Mutating a minibinder against a heme NO-binding protein

The target was a heme NO-binding protein from Alphaproteobacteria, or possibly one domain of it. Its site consisted of an exposed strand edge and the neighboring helices and loops.

Target sequence: MNGLINRAIACFVRDSYGVPVWEEVMARLGIDESAFEPLMPCEPGVTARLVEAVAARFSRSSADLLEDLGTYLVAQPRSEAIRRLLRFGGVDFAEFLESLEDLPDRARLAMSELDLPAISLYMQGAGVFLVEMARADGAGLRFGPVLLGMLRAMADDYGALVLLDYRGCDATREIIEVHLLDAAFADGRDFDLASGRAAP

Starting binder, 79 residues: DERRIYINRNTLDYILRLLKDVEKGDDEAFEELERMLSYFRRVSPRAGEYAADEIEDYGDDDDEEVRRAIERILERISR

Co-folded model of the target and the binder:
């Protein structure tokens, strides 16, 4: 599992910053790329060190980098399986938000070793949703900023207008408040149900 | 100054479109932009700052002009 996440980060860094930057970071950390093979165990701290090193290289926070990763996972063609996993959660962005509580279970079924934190959704009314994500000490990758980036990109994918308020992060949870300004603003990105409805 | 407010690309593109229509004198565009930015301000007092920062991340040639337009509208709403 950790190798899968690290490979996603490697692809993201190569695509966004280039191969020379990726090689520089790997050399600095003393990490062999074999640690990213799907069947190889990975030290728990490797992912966090990788993210921190890339972010520092460009004077960015780790949270900002992880948000860009979240956007990348939805938008890039090599990530179509992730987009499909998310898009099958609903036919519009509001239904997608409502599906987030099931996302950890759906992800595990699609990728048996993918272990996402628990997600709770609270509807506040008037198009406002609170997305609460559990956080565990020593988890390595901080998923809240990744989810934030994914939500921004999925809103675009569905053709919606949103405002997101990253309300906070403490030892036990991260909270994102989603304001759905217009659920059907544009057509969004194509998702062919006739061709793409094959059972995953 | 930790960033807290984010908008998606559709919303950013919509704001930019409304700003251009306002420059052409479109009253409906102005009313819509005022409504939207008033809502952002109720969510966060710093909404104009965050919107302007998001535009700068786009790297557009007219980002300073757009930033000033957003700031003018937010100033107007404050009164």
């Amino acid at each position: 599992m950790n190798g899968l996440i690290n490979r996603a980060i490697a692809c993201f860094v190569r695509d966004s910053y280039g191969v020379p930057v990726w090689e520089e970071v790997m050399a600095r950390l003393g990490i062999d790329e074999s640690a990213f093979e799907p069947l190889m165990p990975c030290e728990p701290g490797v992912t966090a060190r990788l993210v921190e090193a890339v972010a520092a290289r460009f004077s960015r926070s780790s949270a900002d980098l992880l948000e860009d990763l979240g956007t990348y996972l939805v938008a890039q063609p090599r990530s179509e399986a992730i987009r499909r996993l998310l898009r099958f959660g609903g036919v519009d962005f509001a239904e997608f938000l409502e599906s987030l509580e099931d996302l950890p279970d759906r992800a595990r079924l699609a990728m048996s070793e993918l272990d996402l934190p628990a997600i709770s959704l609270y509807m506040q009314g008037a198009g406002v949703f609170l997305v609460e994500m559990a956080r565990a000490d020593g988890a390595g990758l901080r998923f809240g900023p990744v989810l934030l980036g994914m939500l921004r990109a999925m809103a675009d994918d569905y053709g919606a207008l949103v405002l997101l308020d990253y309300r906070g992060c403490d030892a036990t949870r991260e909270i994102i408040e989603v304001h759905l300004l217009d659920a059907a603003f544009a057509d969004g990105r194509d998702f062919d149900l006739a061709s793409g409805r094959a059972a995953p | 100054d930790e960033r807290r407010i984010y908008i998606n690309r559709n919303t950013l593109d919509y704001i930019l479109r409304l700003l251009k229509d306002v420059e052409k004198g479109d009253d409906e565009a102005f009313e819509e932009l005022e409504r939207m930015l008033s809502y952002f301000r109720r969510v966060s007092p710093r909404a104009g700052e965050y919107a302007a920062d998001e535009i700068e991340d786009y790297g557009d040639d007219d980002d300073e002009e757009v930033r000033r337009a957003i700031e003018r509208i937010l100033e107007r709403i404050s009164r």

Nothing was measured in a laboratory; all structures and effects were computed. In the starting model, binder residues 4 to 7 formed a strand paired with target L164 and Y166. Binder N8 led into the first helix, and the second helix lay over target L163, H179 and L181. Each round mutated the parent, meaning the best design so far.

Round 1 made N8H+Y14L+V43L. Binder N8 had hydrogen-bonded to target D156 and the backbone of A160 and V162. Y14 had rested on target L161 and F185, and V43 on target L163, D165 and H179. The variant was predicted to engage the target far less strongly than the parent did, and was dropped. It could not be placed reliably, though histidine may have been too bulky for position 8.

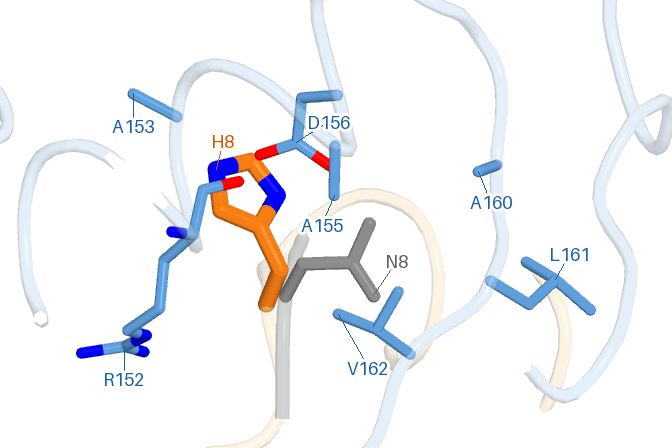
N8H overlaid on the parent's pose, with the old side chain gray, the new one orange and target residues, including D156, A160 and V162, blue. In every panel, a dashed line is a polar contact in that particular model; the text counts only contacts that most of the models share.

Round 2 tried Y6L+I7E+N10H. Binder Y6 had touched target E67, L148 and R152, I7 had covered target L163, and N10 had hydrogen-bonded to target D156 and A160. With these mutations, the binder was expected to bind far less tightly, so the parent stayed. No dependable pose emerged. Putting a charged glutamate against the nonpolar L163 was one plausible cost.

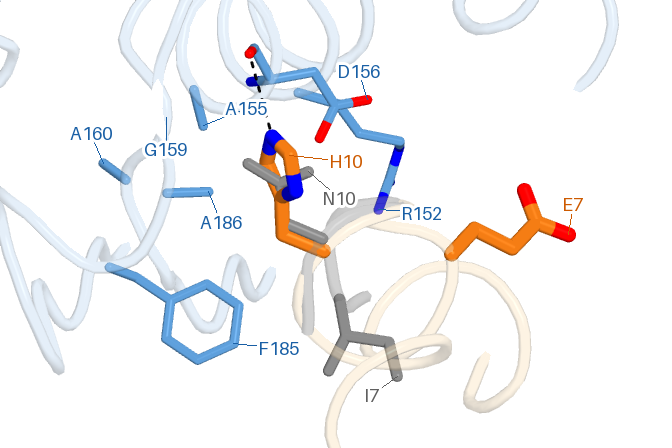
N10H and I7E near target R152, D156 and F185.

Round 3 introduced R4F+R9Q+Y39Q. Binder R4 had formed a salt bridge with target D165, the R9 backbone had bonded to target D156, and Y39 had contacted target H179 and L181. The predicted effect was unfavorable for binding, and the set was discarded. The backbone bonds survived, but F4 lacked the salt bridge, Q39 lost the hydrogen bond and packing with H179, and binder E54 parted from target R152. Any of these losses could have mattered.

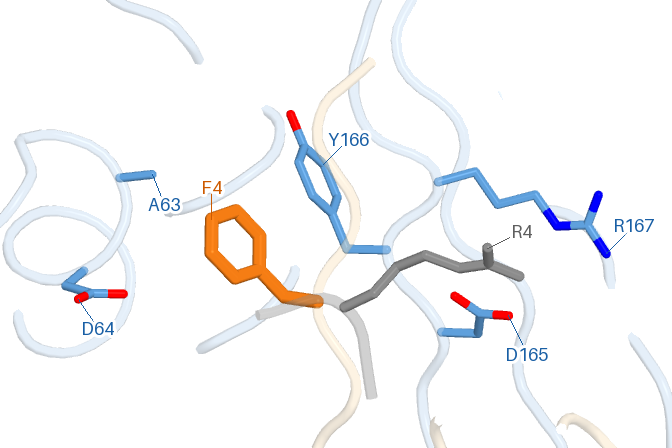
R4F beside target D165, Y166 and R167.

Round 4 made I5V+Y6K+R17Y. Binder I5 had lain against target L163 and D165, Y6 against target E67, L148 and R152, and R17 had grazed target F185. The mutations rendered the modelled binder about as potent at binding as the parent, which was retained. V5 kept its partners, and Y17 made no lasting contact. K6 gained a salt bridge to E67 but sat near the positive R152, effects that may have cancelled.

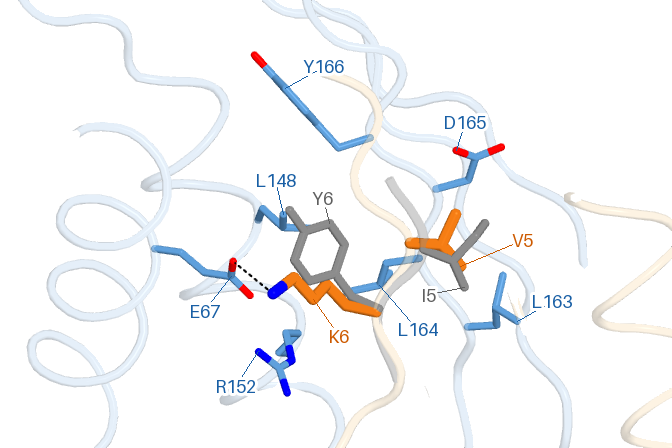
Y6K and I5V with target E67, R152 and L163.

Round 5 tested R4V+I5S+Y6H. Binder R4 and I5 had both contacted target D165, while Y6 lay by target E67 and R152. The set was predicted to leave binding essentially unchanged and was not adopted. S5 hydrogen-bonded to D165, H6 did so to E67 and R152, and binder E2 gained a salt bridge to target R142. The backbone pairing persisted, which probably helped the strand tolerate new side chains.

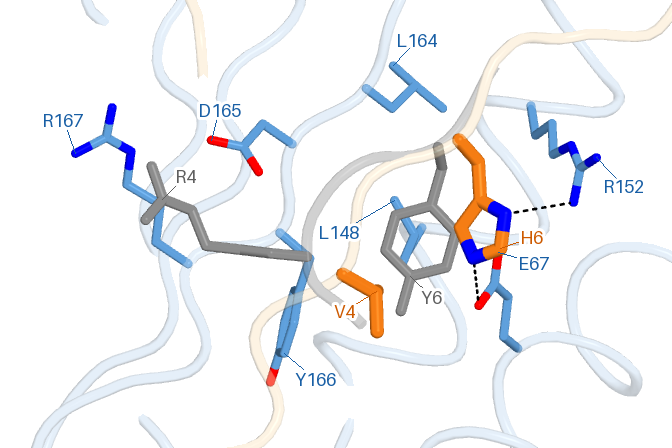
Y6H and R4V with target E67, R152 and Y166.

Round 6 made R3Y+N10Y+V43H. Binder R3 had sat near the like-charged target R152, N10 had bonded to target D156 and A160, and V43 had covered target L163, D165 and H179. The variant engaged the target less strongly than the parent in the prediction and was dropped. Y3 only brushed target Y166. Y10 gained packing around target F185 but lost the A160 bond, and H43 retained only H179. Losing valine's nonpolar fit on L163 may have contributed.

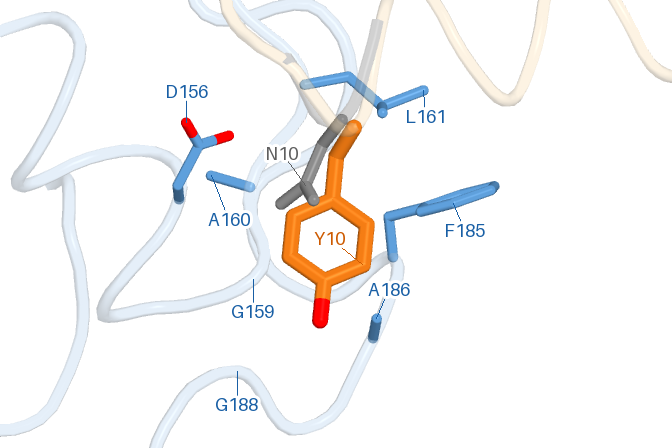
N10Y among target D156, G159 and F185.

Round 7 combined N8S+R17E+F40W. Binder N8 had bonded to target D156, A160 and V162, R17 had skimmed target F185, and F40 had rested on target L163 and L181. The binder was now expected to bind far less tightly, and the parent stood. Without a trustworthy pose, the cause could not be assigned, although tryptophan might have crowded the two leucines.

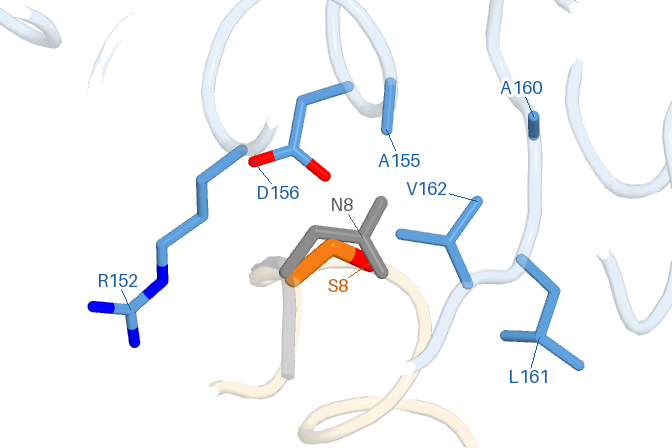
N8S beside target D156, A160 and V162.

Round 8 tried N8K+N10F+V43N. Binder N8 and N10 had both bonded to target D156 and A160, and V43 had touched target L163, D165 and H179. The computed effect was strongly unfavorable for binding, and nothing was kept. The pose was uncertain. A long lysine at the tight junction, or a polar asparagine over L163, could have been costly.

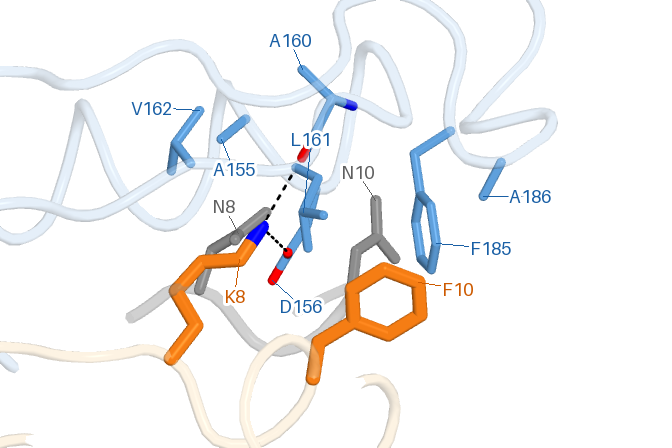
N8K and N10F near target D156, V162 and F185.

Round 9 made N8G+N10T+E54K. Binder N8 and N10 had hydrogen-bonded around target D156 and A160, and E54 had formed a salt bridge with target R152. The mutations were predicted to render the binder far less potent at binding and were discarded. G8 made only a backbone bond to target V162, while T10 still bonded to D156. K54 left the interface, and binder I7 lost its backbone bond to R152. The missing side chain at position 8 and the charge reversal were both plausible causes.

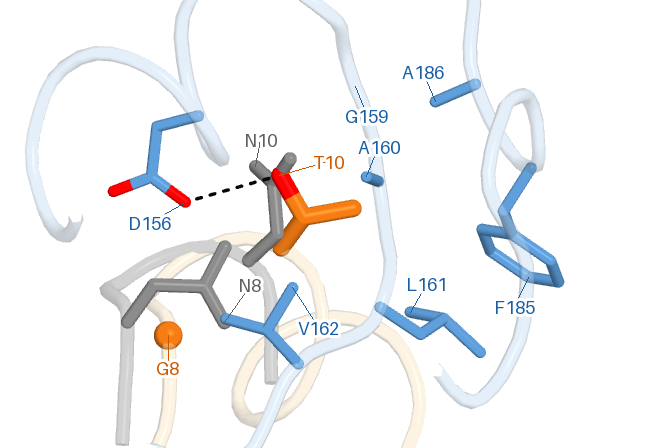
N10T and N8G with target D156, A160 and V162.

Round 10 introduced R4S+Y6Q+N8I. Binder R4 had paired with target D165, Y6 had touched target E67, L148 and R152, and N8 had bonded to target D156, A160 and V162. The set was predicted to weaken binding greatly, leaving the parent in place. No reliable arrangement was found, but an isoleucine side chain cannot hydrogen-bond and probably suited this polar spot poorly.

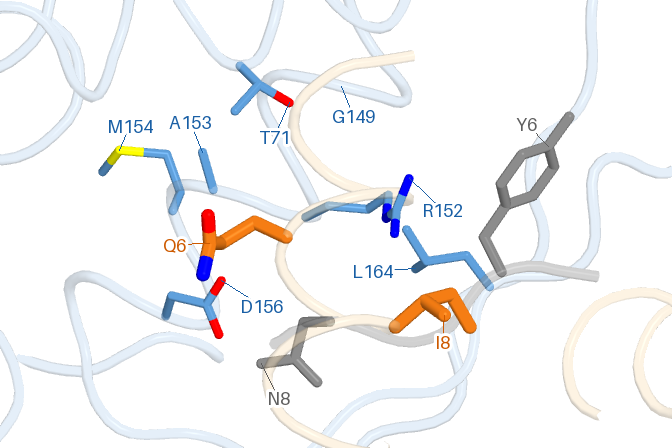
N8I and Y6Q overlaid on the parent's pose near target R152, D156 and L164.

Round 11 tested Y6W+N8L+V43Y. Binder Y6 and N8 had both leaned on target R152, with N8 also bonding to the target backbone, and V43 had covered target L163 and H179. The variant was predicted to engage the target far less strongly than the parent and was dropped. Its contacts could not be read with confidence. Added bulk and the loss of a polar group at position 8 were possible reasons.

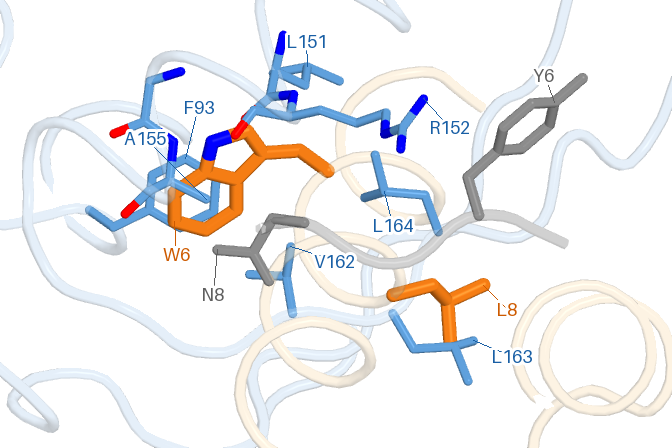
Y6W and N8L overlaid on the parent's pose near target R152, V162 and L164.

Round 12 made I5F+I7L+Y14H. Binder I5 had touched target L163 and D165, I7 target L163 and R152, and Y14 target L161 and F185. With these mutations, the binder was expected to bind more tightly, and it became the parent. All three residues kept their partners, and binder R3 gained packing against target R167. The nonpolar side chains may have fitted better, but the contacts did not clearly explain the gain.

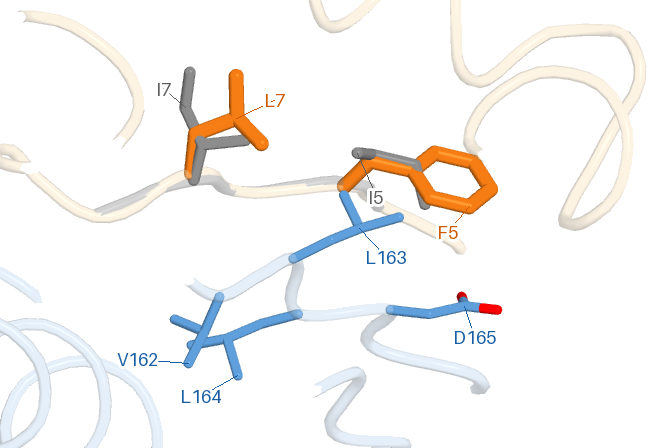
I7L and I5F over target L163 and D165.

Round 13 tried E2I+F5K+Y39F. Binder E2 had grazed target Y166, F5 had covered target L163 and D165, and Y39 had hydrogen-bonded to target H179. The predicted effect was unfavorable for binding, so the parent stayed. The pose shifted, with I2 making no steady contact, K5 moving to target R152, and binder R3 losing a salt bridge to D165. F39 no longer reached H179, which, like round 3, suggested a role for the tyrosine hydroxyl.

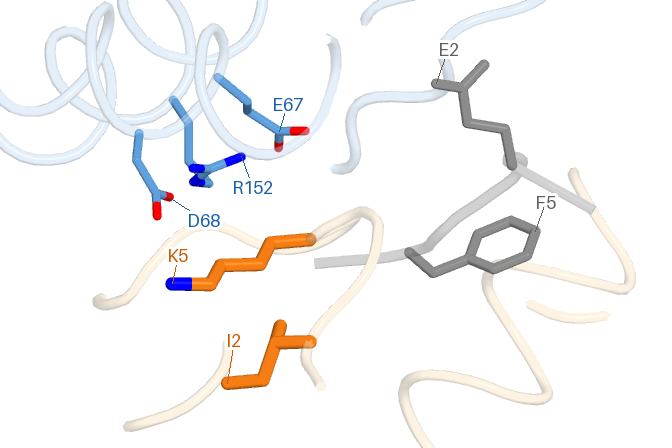
F5K and E2I near target E67, D68 and R152, with the parent overlaid on the new pose.

Round 14 combined N8S+N10A+R35G. Binder N8 had bonded to target D156, A160 and V162, and N10 to D156 and A160, while R35 had no steady partner on the target. The mutations rendered the modelled binder more potent at binding, and all three were carried forward. S8 gave up D156 but kept the bonds to A160 and V162, adding a backbone pairing with V162. A10 touched target G159, and G35 stayed off the interface. Binder R4 gained a salt bridge to target E67, and Y6 a hydrogen bond to target D156. Serine thus appeared compatible with the junction, pointing to its companions or the older parent as the trouble in round 7.

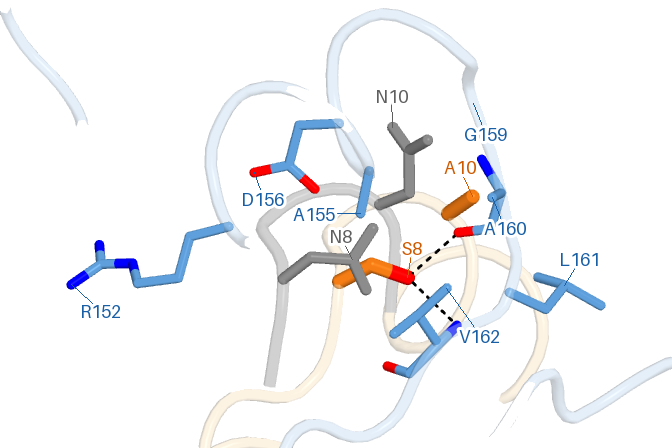
N8S and N10A with target G159, A160 and V162.

Round 15 made T11A+D27E+E31R. Binder T11 had bonded to the backbone of target V162 and touched target L181, while binder D27 and E31 had no lasting target contacts. Binding was predicted to remain about the same, and the parent was retained. A11 lost both contacts but, with binder A10 and H14, settled against target L161, which perhaps compensated.

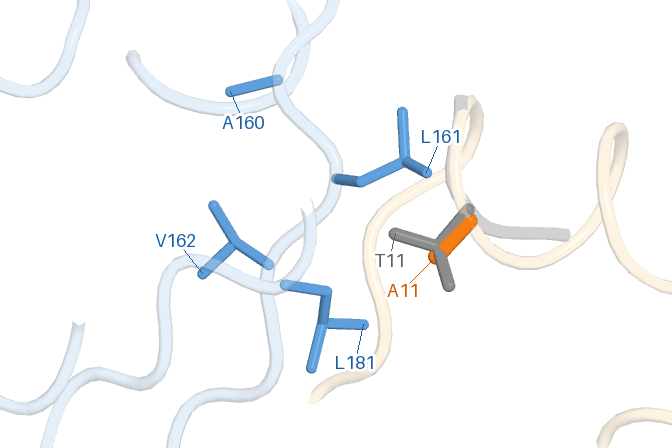
T11A near target L161, V162 and L181.

Round 16 tested Y6I+L7I+V43R. Binder Y6 had contacted target R152, D156 and L164, while L7 and V43 had shared target L163. The variant was predicted to engage the target far less strongly than the parent and was dropped. I6 kept the strand pairing but lost the D156 bond, and I7 made only glancing contacts. R43 left L163, bonding to target E177 and H179 near the positive target R167. The new salt bridge apparently could not offset the lost packing on L163.

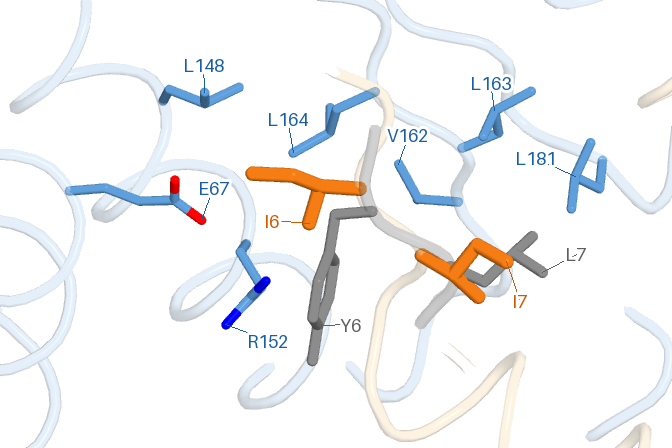
Y6I and L7I with target R152, L163 and L164.

Round 17 introduced R3Q+F5W+F40W. Binder R3 had formed a salt bridge with target D165, which F5 also touched, and F40 had covered target L163 and L181. With this set, the binder was expected to bind far less tightly, so the parent stayed. Q3 and W5 hardly reached the target. W40 kept both leucines, but binder T11, M36 and Y39 lost contact with target L181, F185 and A184, respectively. The larger rings may have pushed their neighbors away.

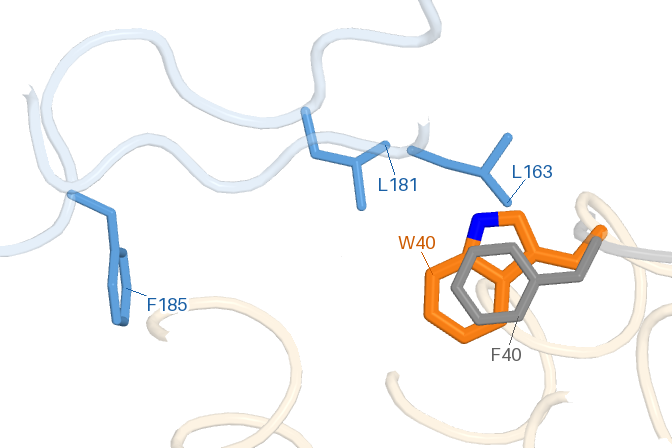
F40W beside target L163, L181 and F185.

Round 18 made R4Y+L7R+Y39V. Binder R4 had formed salt bridges with target D64 and E67, L7 had rested on target L163, and Y39 had spanned target H179, L181, A184 and F185. The computed effect was strongly unfavorable for binding, and the set was discarded. No credible pose remained. Removing the salt bridges, placing a charge over L163 and shrinking the tyrosine could each have contributed.

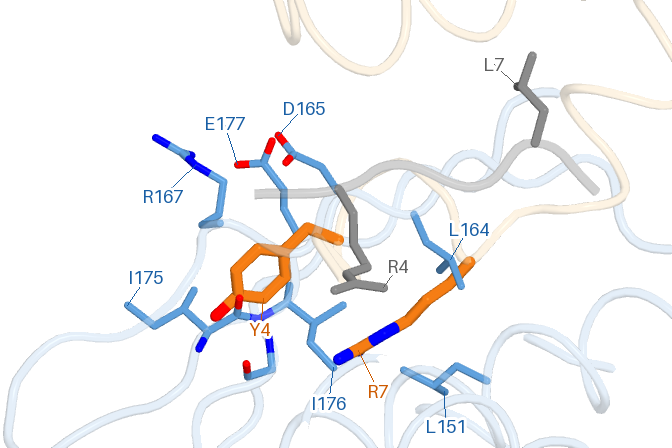
R4Y and L7R overlaid on the parent's pose near target L164, D165 and R167.

The best design was that of round 14, which carried I5F+I7L+N8S+N10A+Y14H+R35G and was predicted to bind more tightly than the start.

Final binder: DERRFYLSRATLDHILRLLKDVEKGDDEAFEELEGMLSYFRRVSPRAGEYAADEIEDYGDDDDEEVRRAIERILERISR

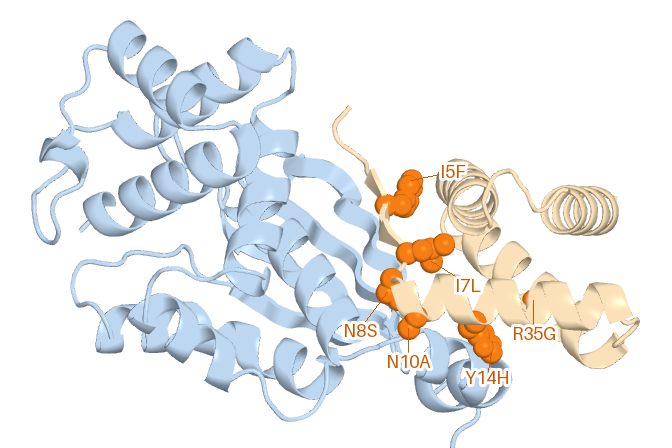
The final complex, with the target pale blue, the binder pale orange and side chains that differ from the start as orange spheres.

Because mutations came in groups, the preferences at single positions remained inferences. The predictions favored a binder strand paired with target L164 and Y166, followed at position 8 by a small polar residue, serine or asparagine, bonding to the backbone of target A160 and V162. They favored nonpolar side chains of moderate size over target L163 and L181, supplied by binder L7, F40 and V43, with F5 alongside and Y39 hydrogen-bonding to target H179. Binder R4 suited the acidic target D64 and E67, Y6 reached target D156, and alanine sufficed at position 10, although positions 4 to 6 and 11 allowed some variety. The predictions disfavored sets containing glycine or a larger side chain than asparagine's at binder position 8, whether charged or aromatic, or a leucine or isoleucine there. They also disfavored sets with a charge at 7, tryptophan at 40, or a replacement for Y39 or V43.